# Mutating a nanobody against 2-keto-4-pentenoate hydratase

The starting design was a 117-residue nanobody (VHH), modelled against 2-keto-4-pentenoate hydratase from Actinophytocola, possibly a single domain of that enzyme.

Target sequence: MTAARFSPGALVEGPAAASIAFVLGSDVDGGTVWDVLAATRALCPVIVTGDRHVLGSPVPVPPVDLRLLGVVLERGGEVVATAAGAAQGHPAAAVAALGPLRAGEIVVTGPLASVGEVRSGDVLVASVGRLGSVEAAVV

Starting nanobody: QVQLVESGGGLVQAGDSLRLSCAASGRTSLLPRMGWFRQAPGKERERVASIKVSDGSTDYADSVKGRFTISRDNAKRTLYLQMNTLKPEDTAVYYCAALNSYGILYWGQGTQVTVSS

Predicted structure:
């Protein structure tokens, strides 16, 4: 799983995914799940197309196993992909692997629930258990 | 399913010592890492110290090295922070944190430490 720094932008045609974002409330110097979770102020559901992200509303980190969160991607009201938070290991471990991070940064996991093609005008919804959902149209 | 309760905070003068305690209860049979964090008003929460239960190895923020000591009493499920040579900049709410074997991070409600000059 390759995490990336948040890059906001309109959703574009091509592959799409649902992911999780980590909103950091303090600096992360270490490379462990402990370091990332301790520094995380909130989590968001995310829609990903290309290198662009649309974030849902932030939710305080729930005291649950993030690997077991259900992840659902919908297109046009139909479920097109599902995954678990652990699709490629612990989500916080993927964030830790990105390297040193600073307070205020937002880091998005690699794609969890993916579909190969979305087109202009498609309405996407990414839903993550305990975190809620986010909706946006492809431009 | 883990509750953490801090105690031992208070108002002290610069140069004084305090010992914070964190009692863990609930499903505490395996907490591979525990630690102390602090948050001063208007600032981000920062790591103070942590301890890895398996080998007892410790880690400290640079600002507290040589002054603070983290320790744990396995039999009593209690984490301690001995704070010596306190400075006004140590003023903060101190939080206990524990990570369980499933990667779930638990926090206590915090204890206030105020160091007057």
């Amino acid at each position: 799983m390759t995490a990336a720094r948040f890059s906001p932008g309109a959703l574009v045609e091509g592959p799409a995914a649902a992911s999780i974002a980590f909103v950091l409330g303090s600096d992360v110097d270490g490379g462990t799940v402990w370091d990332v979770l301790a520094a995380t102020r909130a989590l968001c559901p995310v829609i990903v197309t290309g290198d662009r992200h649309v974030l849902g509303s932030p939710v305080p980190v729930p005291p649950v196993d993030l690997r077991l969160l259900g992840v659902v991607l919908e297109r046009g009201g139909e479920v097109v992909a599902t995954a678990a938070g652990a699709a490629q290991g612990h989500p916080a471990a993927a964030v830790a692997a990105l390297g040193p991070l600073r307070a205020g940064e937002i880091v998005v996991t690699g794609p969890l629930a993916s579909v190969g093609e979305v087109r202009s005008g498609d309405v996407l919804v990414a839903s993550v258990g305990r975190l809620g959902s986010v909706e946006a149209a492809v431009v | 399913q883990v509750q953490l309760v801090e105690s031992g905070g208070g108002l002290v003068q610069a140069g004084d010592s305090l010992r914070l305690s964190c009692a863990a209860s609930g499903r505490t049979s395996l907490l591979p890492r525990m630690g102390w964090f602090r948050q001063a008003p208007g600032k981000e929460r920062e790591r103070v110290a942590s301890i890895k239960v398996s080998d007892g190895s410790t880690d400290y923020a640079d600002s507290v090295k040589g002054r603070f000591t983290i320790s744990r009493d396995n039999a009593k499920r209690t984490l301690y922070l001995q704070m010596n040579t306190l400075k006004p900049e140590d003023t903060a709410v101190y939080y206990c944190a524990a990570l369980n074997s499933y990667g779930i991070l638990y926090w206590g409600q915090g204890t206030q430490v105020t160091v007057s000059s």

Residues are numbered sequentially along each chain, without an antibody numbering scheme. The nanobody sat over a helical patch and its neighbouring loops. R33 in CDR1, S50 in CDR2, and A97 and L99 in CDR3 gathered around target W34. Framework F37 met target W34 and A38, W107 also reached that alanine, and E44 lay against target G25. In CDR3, L105 covered target W34, L37 and A38, while I104 rested on the target's P63–D65 loop.

All structures and binding outcomes here came from computational predictions of the complex, not from measurements. Each candidate was built on, and compared with, the incumbent, meaning the leading design at that point.

## Candidate 1: S50I

The first mutation replaced the small CDR2 serine lying against target W34 with isoleucine. The candidate scored far below the starting design and had no reliable binding pose. Isoleucine might seem a natural partner for an indole ring, but there was probably too little room for it.

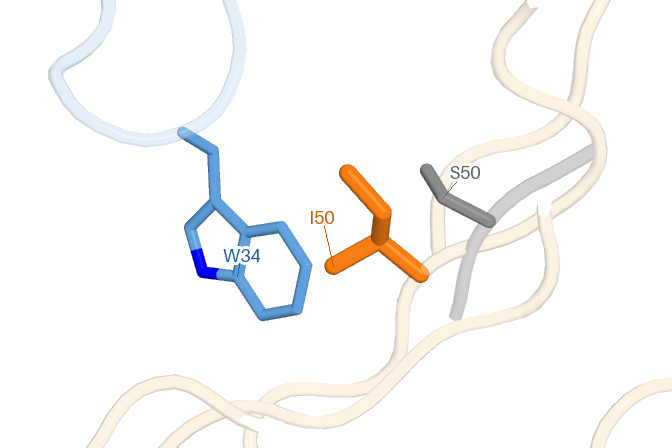
S50I beside target W34, with the old side chain in gray, the new one in orange and target residues in blue. Dashes in these pictures mark polar contacts in a single prediction; the text counts only contacts that most of the models share.

## Candidate 2: Y106M

Y106, in CDR3, only grazed target P63. With methionine there, predicted affinity was lower, and the placement of the nanobody became uncertain. So light a contact hardly explained the loss, though the ring may have supported CDR3 itself.

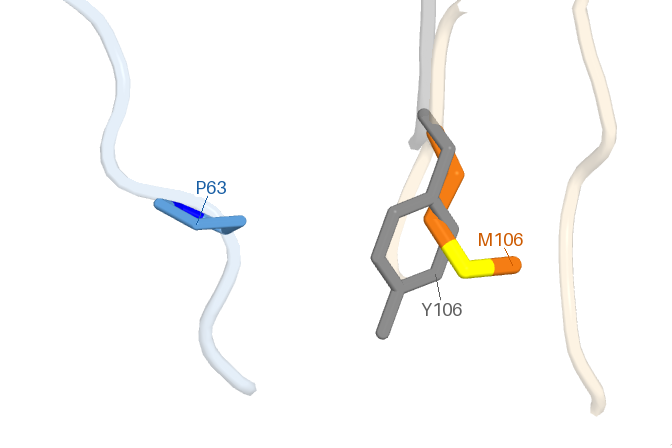
Y106M near target P63.

## Candidate 3: Y106N

The same tyrosine at the edge of target P63 became a small, polar asparagine. The predicted effect was negative, again without a dependable pose. Neither a greasy chain nor an amide had replaced tyrosine, suggesting that its ring mattered.

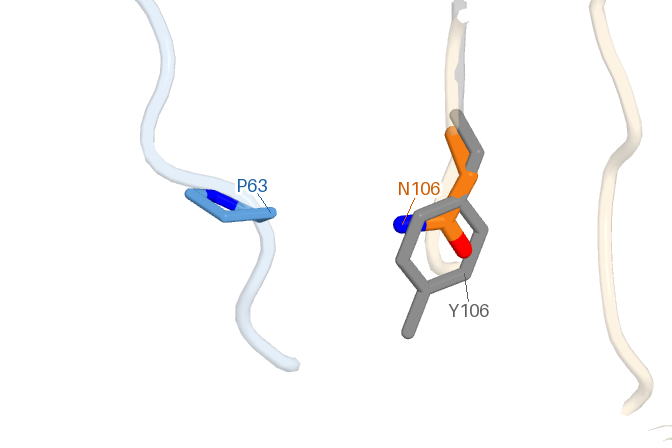
Y106N next to target P63.

## Candidate 4: P32R/G103N/I104T

P32 in CDR1 had no lasting target contact. In CDR3, G103 brushed target L37 and H90, and I104 lay along target P63, V64 and D65. The combination was predicted to be severely damaging and yielded no trustworthy complex. Threonine could have weakened the nonpolar loop contact, or arginine could have disturbed CDR1, but no single mutation could be blamed.

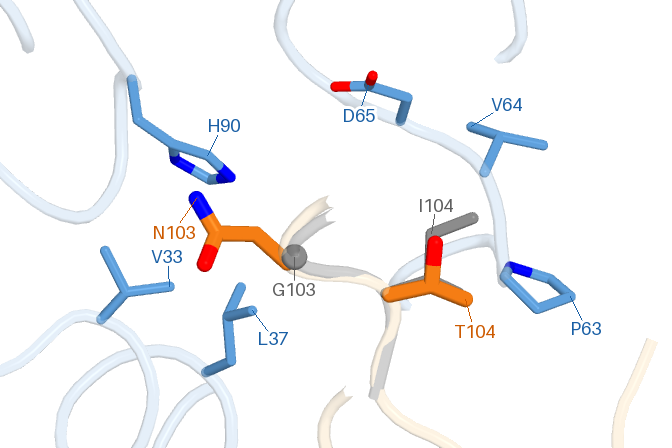
I104T and G103N overlaid on the earlier design's pose, with target V33, L37, P63, V64, D65 and H90.

## Candidate 5: S29D/I104V

This pair put a negative charge at S29, a CDR1 position with no persistent target contact, and trimmed I104 where it met target P63, V64 and D65. It scored above the starting design and became the incumbent. V104 kept the same partners, while D29 stayed uninvolved. Valine preserves isoleucine's branched, nonpolar character and apparently sufficed, but the contacts did not reveal which mutation brought the gain.

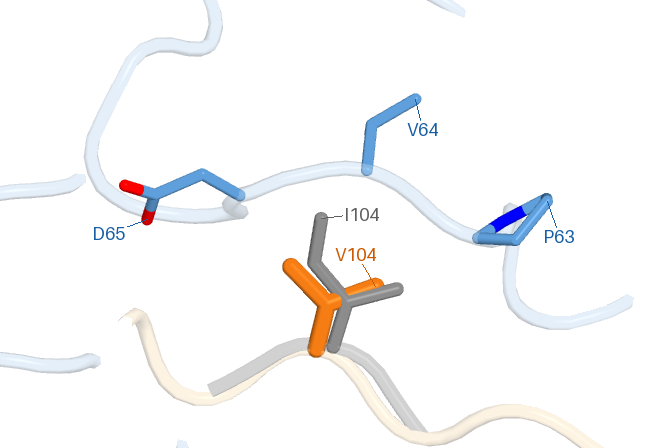
I104V against target P63, V64 and D65.

## Candidate 6: P32T/R33Q/L105F

P32 was off the interface, R33 leaned on target W34, and L105 spanned target W34, L37 and A38. Predicted affinity was higher, and all three mutations were carried forward.

Q33 and F105 retained their predecessors' partners, T32 formed no stable contact, and A97 eased away from target W34. Phenylalanine may have filled the hydrophobic patch more fully, and glutamine showed that contact with the tryptophan needed no positive charge. The credit belonged to the set as a whole.

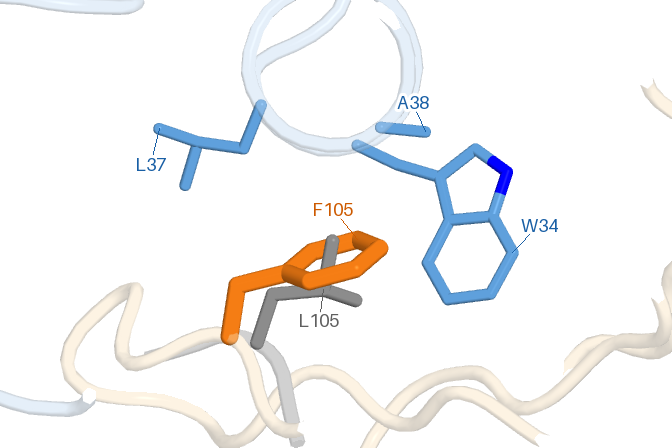
L105F over target W34, L37 and A38.

## Candidate 7: G35R/Y106L

G35 in CDR1 just reached target W34, and Y106 by now rested properly on target P63. This candidate fell far below the incumbent in score, with no credible pose. Arginine probably crowded a spot where there had been no side chain, although the missing tyrosine ring could also have contributed.

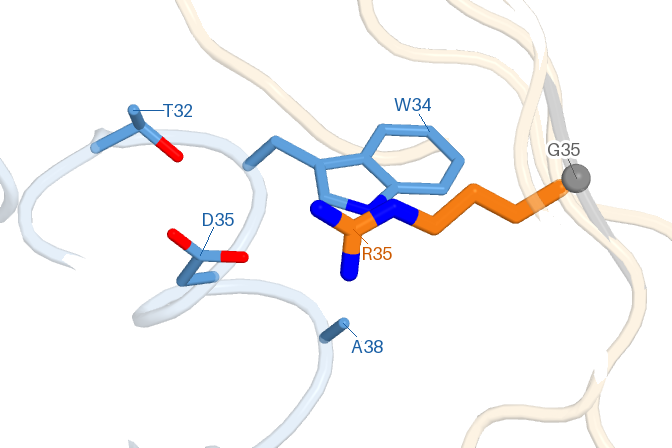
G35R overlaid on the earlier design's pose, near target T32, W34, D35 and A38.

## Candidate 8: S50L

Leucine was tried in place of the CDR2 serine touching target W34. The predicted effect was strongly negative, and the model could not settle on a pose. Leucine branches farther from the backbone than isoleucine yet fared similarly, pointing to bulk or loss of the hydroxyl more than to branch position.

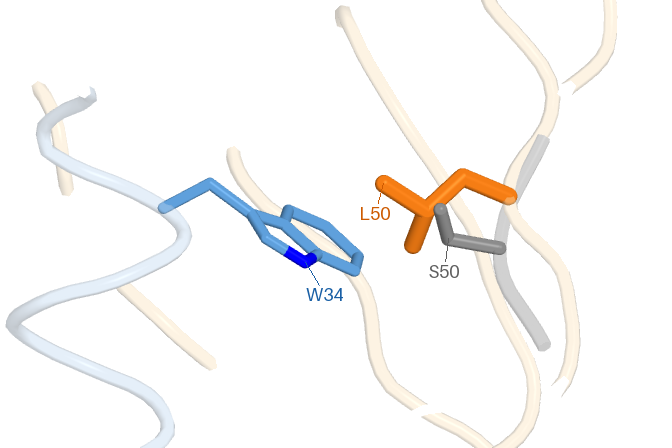
S50L beside target W34.

## Candidate 9: Y106A

Here the tyrosine resting on target P63 was cut back to a methyl group. The mutation was predicted to be damaging. A pose survived, but A106 only skimmed the proline. Aromatic rings sit well against proline, so losing that surface was a plausible cause.

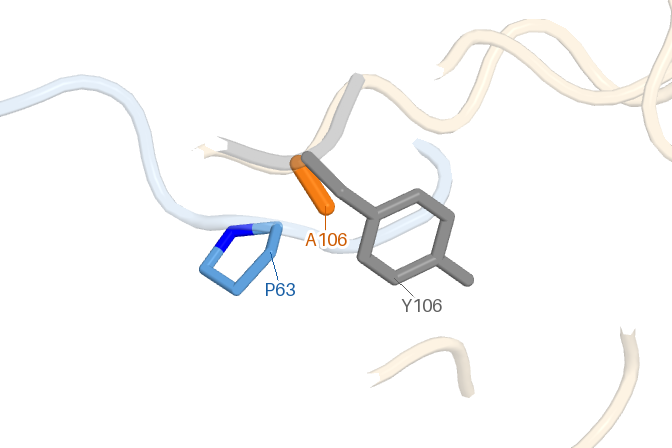
Y106A by target P63.

## Candidate 10: A97I/F105E/Y106V

In CDR3, A97 lightly touched target W34, F105 covered target W34, L37 and A38, and Y106 met target P63. Predicted affinity was much lower, and no convincing arrangement emerged. Burying glutamate against a hydrophobic patch would be costly, but extra bulk at 97 and the lost ring at 106 were also suspects.

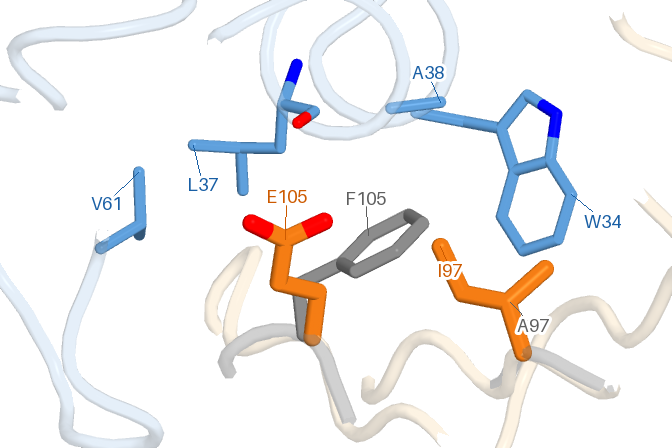
F105E and A97I overlaid on the earlier design's pose, with target W34, L37, A38 and V61.

## Candidate 11: L99F

L99, another CDR3 neighbour of target W34, became phenylalanine. This was predicted to be tolerated, scoring about level with the incumbent, which stayed in place. F99 reached target V33 as well as W34, while binder S50 lost its contact with the tryptophan. The gain and loss may have cancelled.

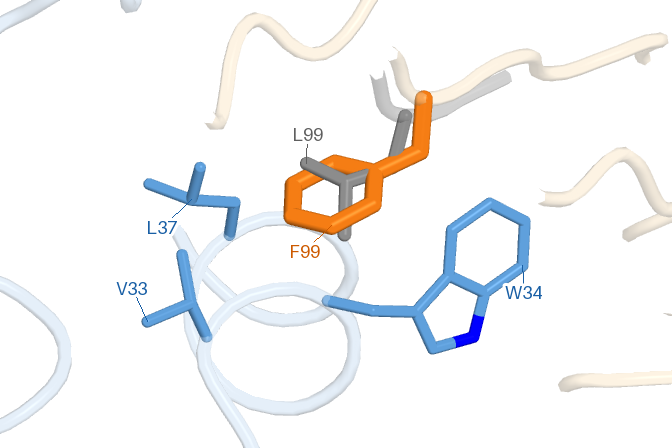
L99F among target V33, W34 and L37.

## Candidate 12: G35A/Y106V

A methyl group was added at G35, on the fringe of target W34, and valine replaced the tyrosine on target P63. The pair scored far below the incumbent and left the binding mode unresolved. The loss exceeded those from single mutations at 106, hinting that even alanine crowded position 35, though valine at 106 was never tested alone.

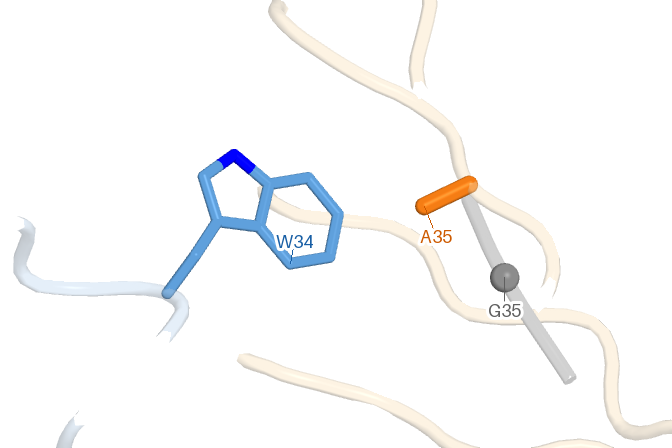
G35A next to target W34.

## Candidate 13: S50T/A98I

S50 lay against target W34, which A98 in CDR3 touched only faintly. Enlarging both was predicted to be highly damaging. T50 still contacted the tryptophan and I98 remained marginal, so the contacts offered no explanation. Threonine keeps a hydroxyl, so crowding at either position was one possible reading.

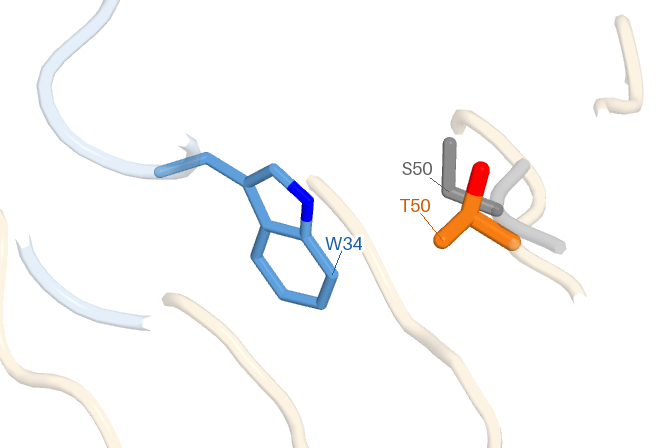
S50T against target W34.

## Candidate 14: Y102H/F105W

Y102 in CDR3 made glancing contact with target D65, R67 and H90, while F105 sat on target W34, L37 and A38. The predicted effect was large and negative, with no reliable docking position. Tryptophan may have outgrown the space that held phenylalanine, but the histidine's share was unknown.

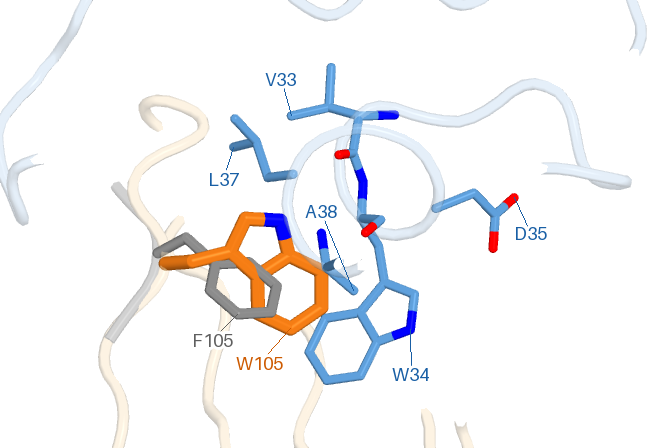
F105W overlaid on the earlier design's pose, with target V33, W34, D35, L37 and A38.

## Candidate 15: G103N

The CDR3 glycine that brushed target L37 and H90 became asparagine, this time on its own. The mutation was predicted to be advantageous and gave a new incumbent.

N103 nestled against target V33 and H90, probably filling space that glycine had left empty. Asparagine also accepts many of the backbone turns that glycine favors. Its presence in candidate 4 showed how a useful mutation can be hidden by its companions or its background.

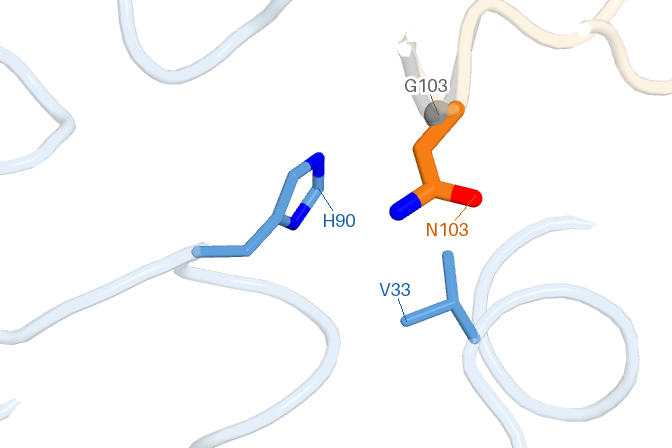
G103N between target V33 and H90.

## Candidate 16: N103Y/F105M

N103 contacted target V33 and H90, and F105 contacted target W34, L37 and A38. Swapping both lowered predicted affinity. Y103 and M105 kept the same partners, so any difference presumably lay in the quality of fit. Tyrosine may have been oversized, or flexible methionine a poorer cover than a flat ring.

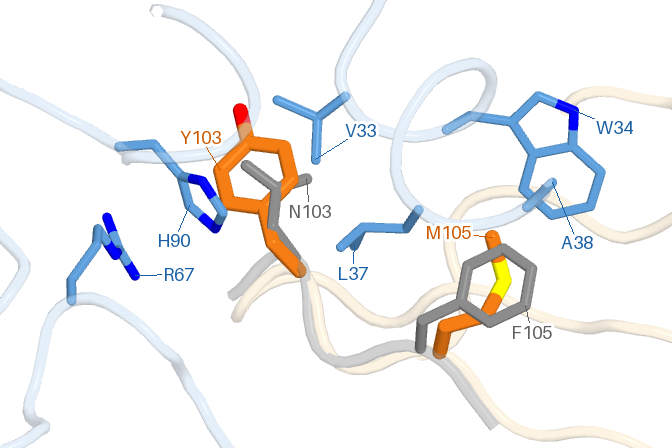
F105M and N103Y with target V33, W34, L37, A38, R67 and H90.

## Candidate 17: G35M

Methionine replaced the CDR1 glycine bordering target W34, with nothing else changed. The candidate scored far below the incumbent and lacked a dependable pose. This isolated position 35 and, consistent with the arginine and alanine candidates, suggested that the target's indole needed the space glycine left open.

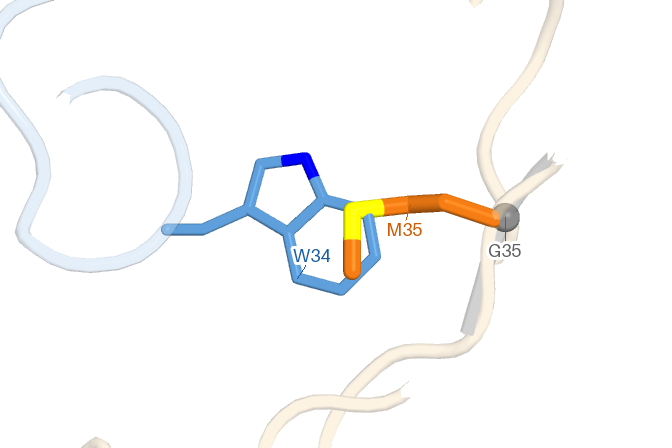
G35M overlaid on the earlier design's pose, beside target W34.

## The resulting design

The best design overall was candidate 15, carrying S29D/P32T/R33Q/G103N/I104V/L105F. It scored far above the starting nanobody, and its interface was predicted with confidence.

Final sequence: QVQLVESGGGLVQAGDSLRLSCAASGRTDLLTQMGWFRQAPGKERERVASIKVSDGSTDYADSVKGRFTISRDNAKRTLYLQMNTLKPEDTAVYYCAALNSYNVFYWGQGTQVTVSS

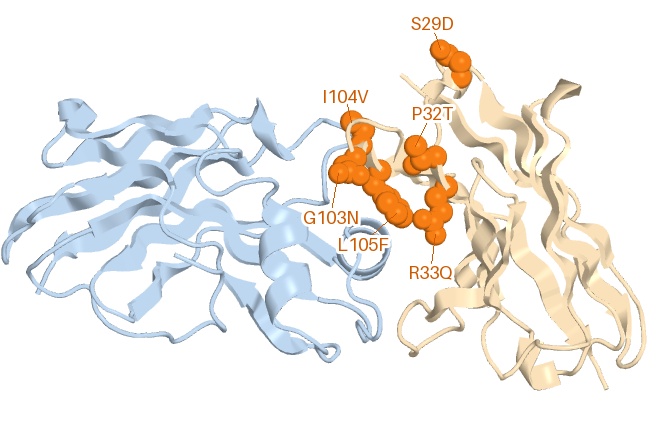
The whole final complex, with the target in pale blue, the binder in pale orange and side chains that differ from the start as orange spheres.

## What this target wants from a binder

The predictions favored a close fit around target W34, supplied by binder Q33, F37, S50, L99 and F105, with F37 and W107 covering target A38. They favored keeping glycine at 35 and serine at 50, since every candidate that enlarged either scored much lower. Position 99 accepted leucine or phenylalanine.

Along CDR3, the preferred pattern was asparagine at 103 against target V33 and H90, a branched nonpolar residue at 104 on the target's P63–D65 loop, phenylalanine at 105 on the hydrophobic helix face, and tyrosine at 106 on target P63. The clearest single gain came from N103, whereas V104 and F105 arrived with other mutations.

The predictions argued against crowding target W34 or replacing binder Y106. They also disfavored glutamate, tryptophan or methionine at 105 and extra bulk at 97 or 98, though only in combinations. Binder E44 ended up close to target D27, a potentially repulsive pairing that no candidate tested.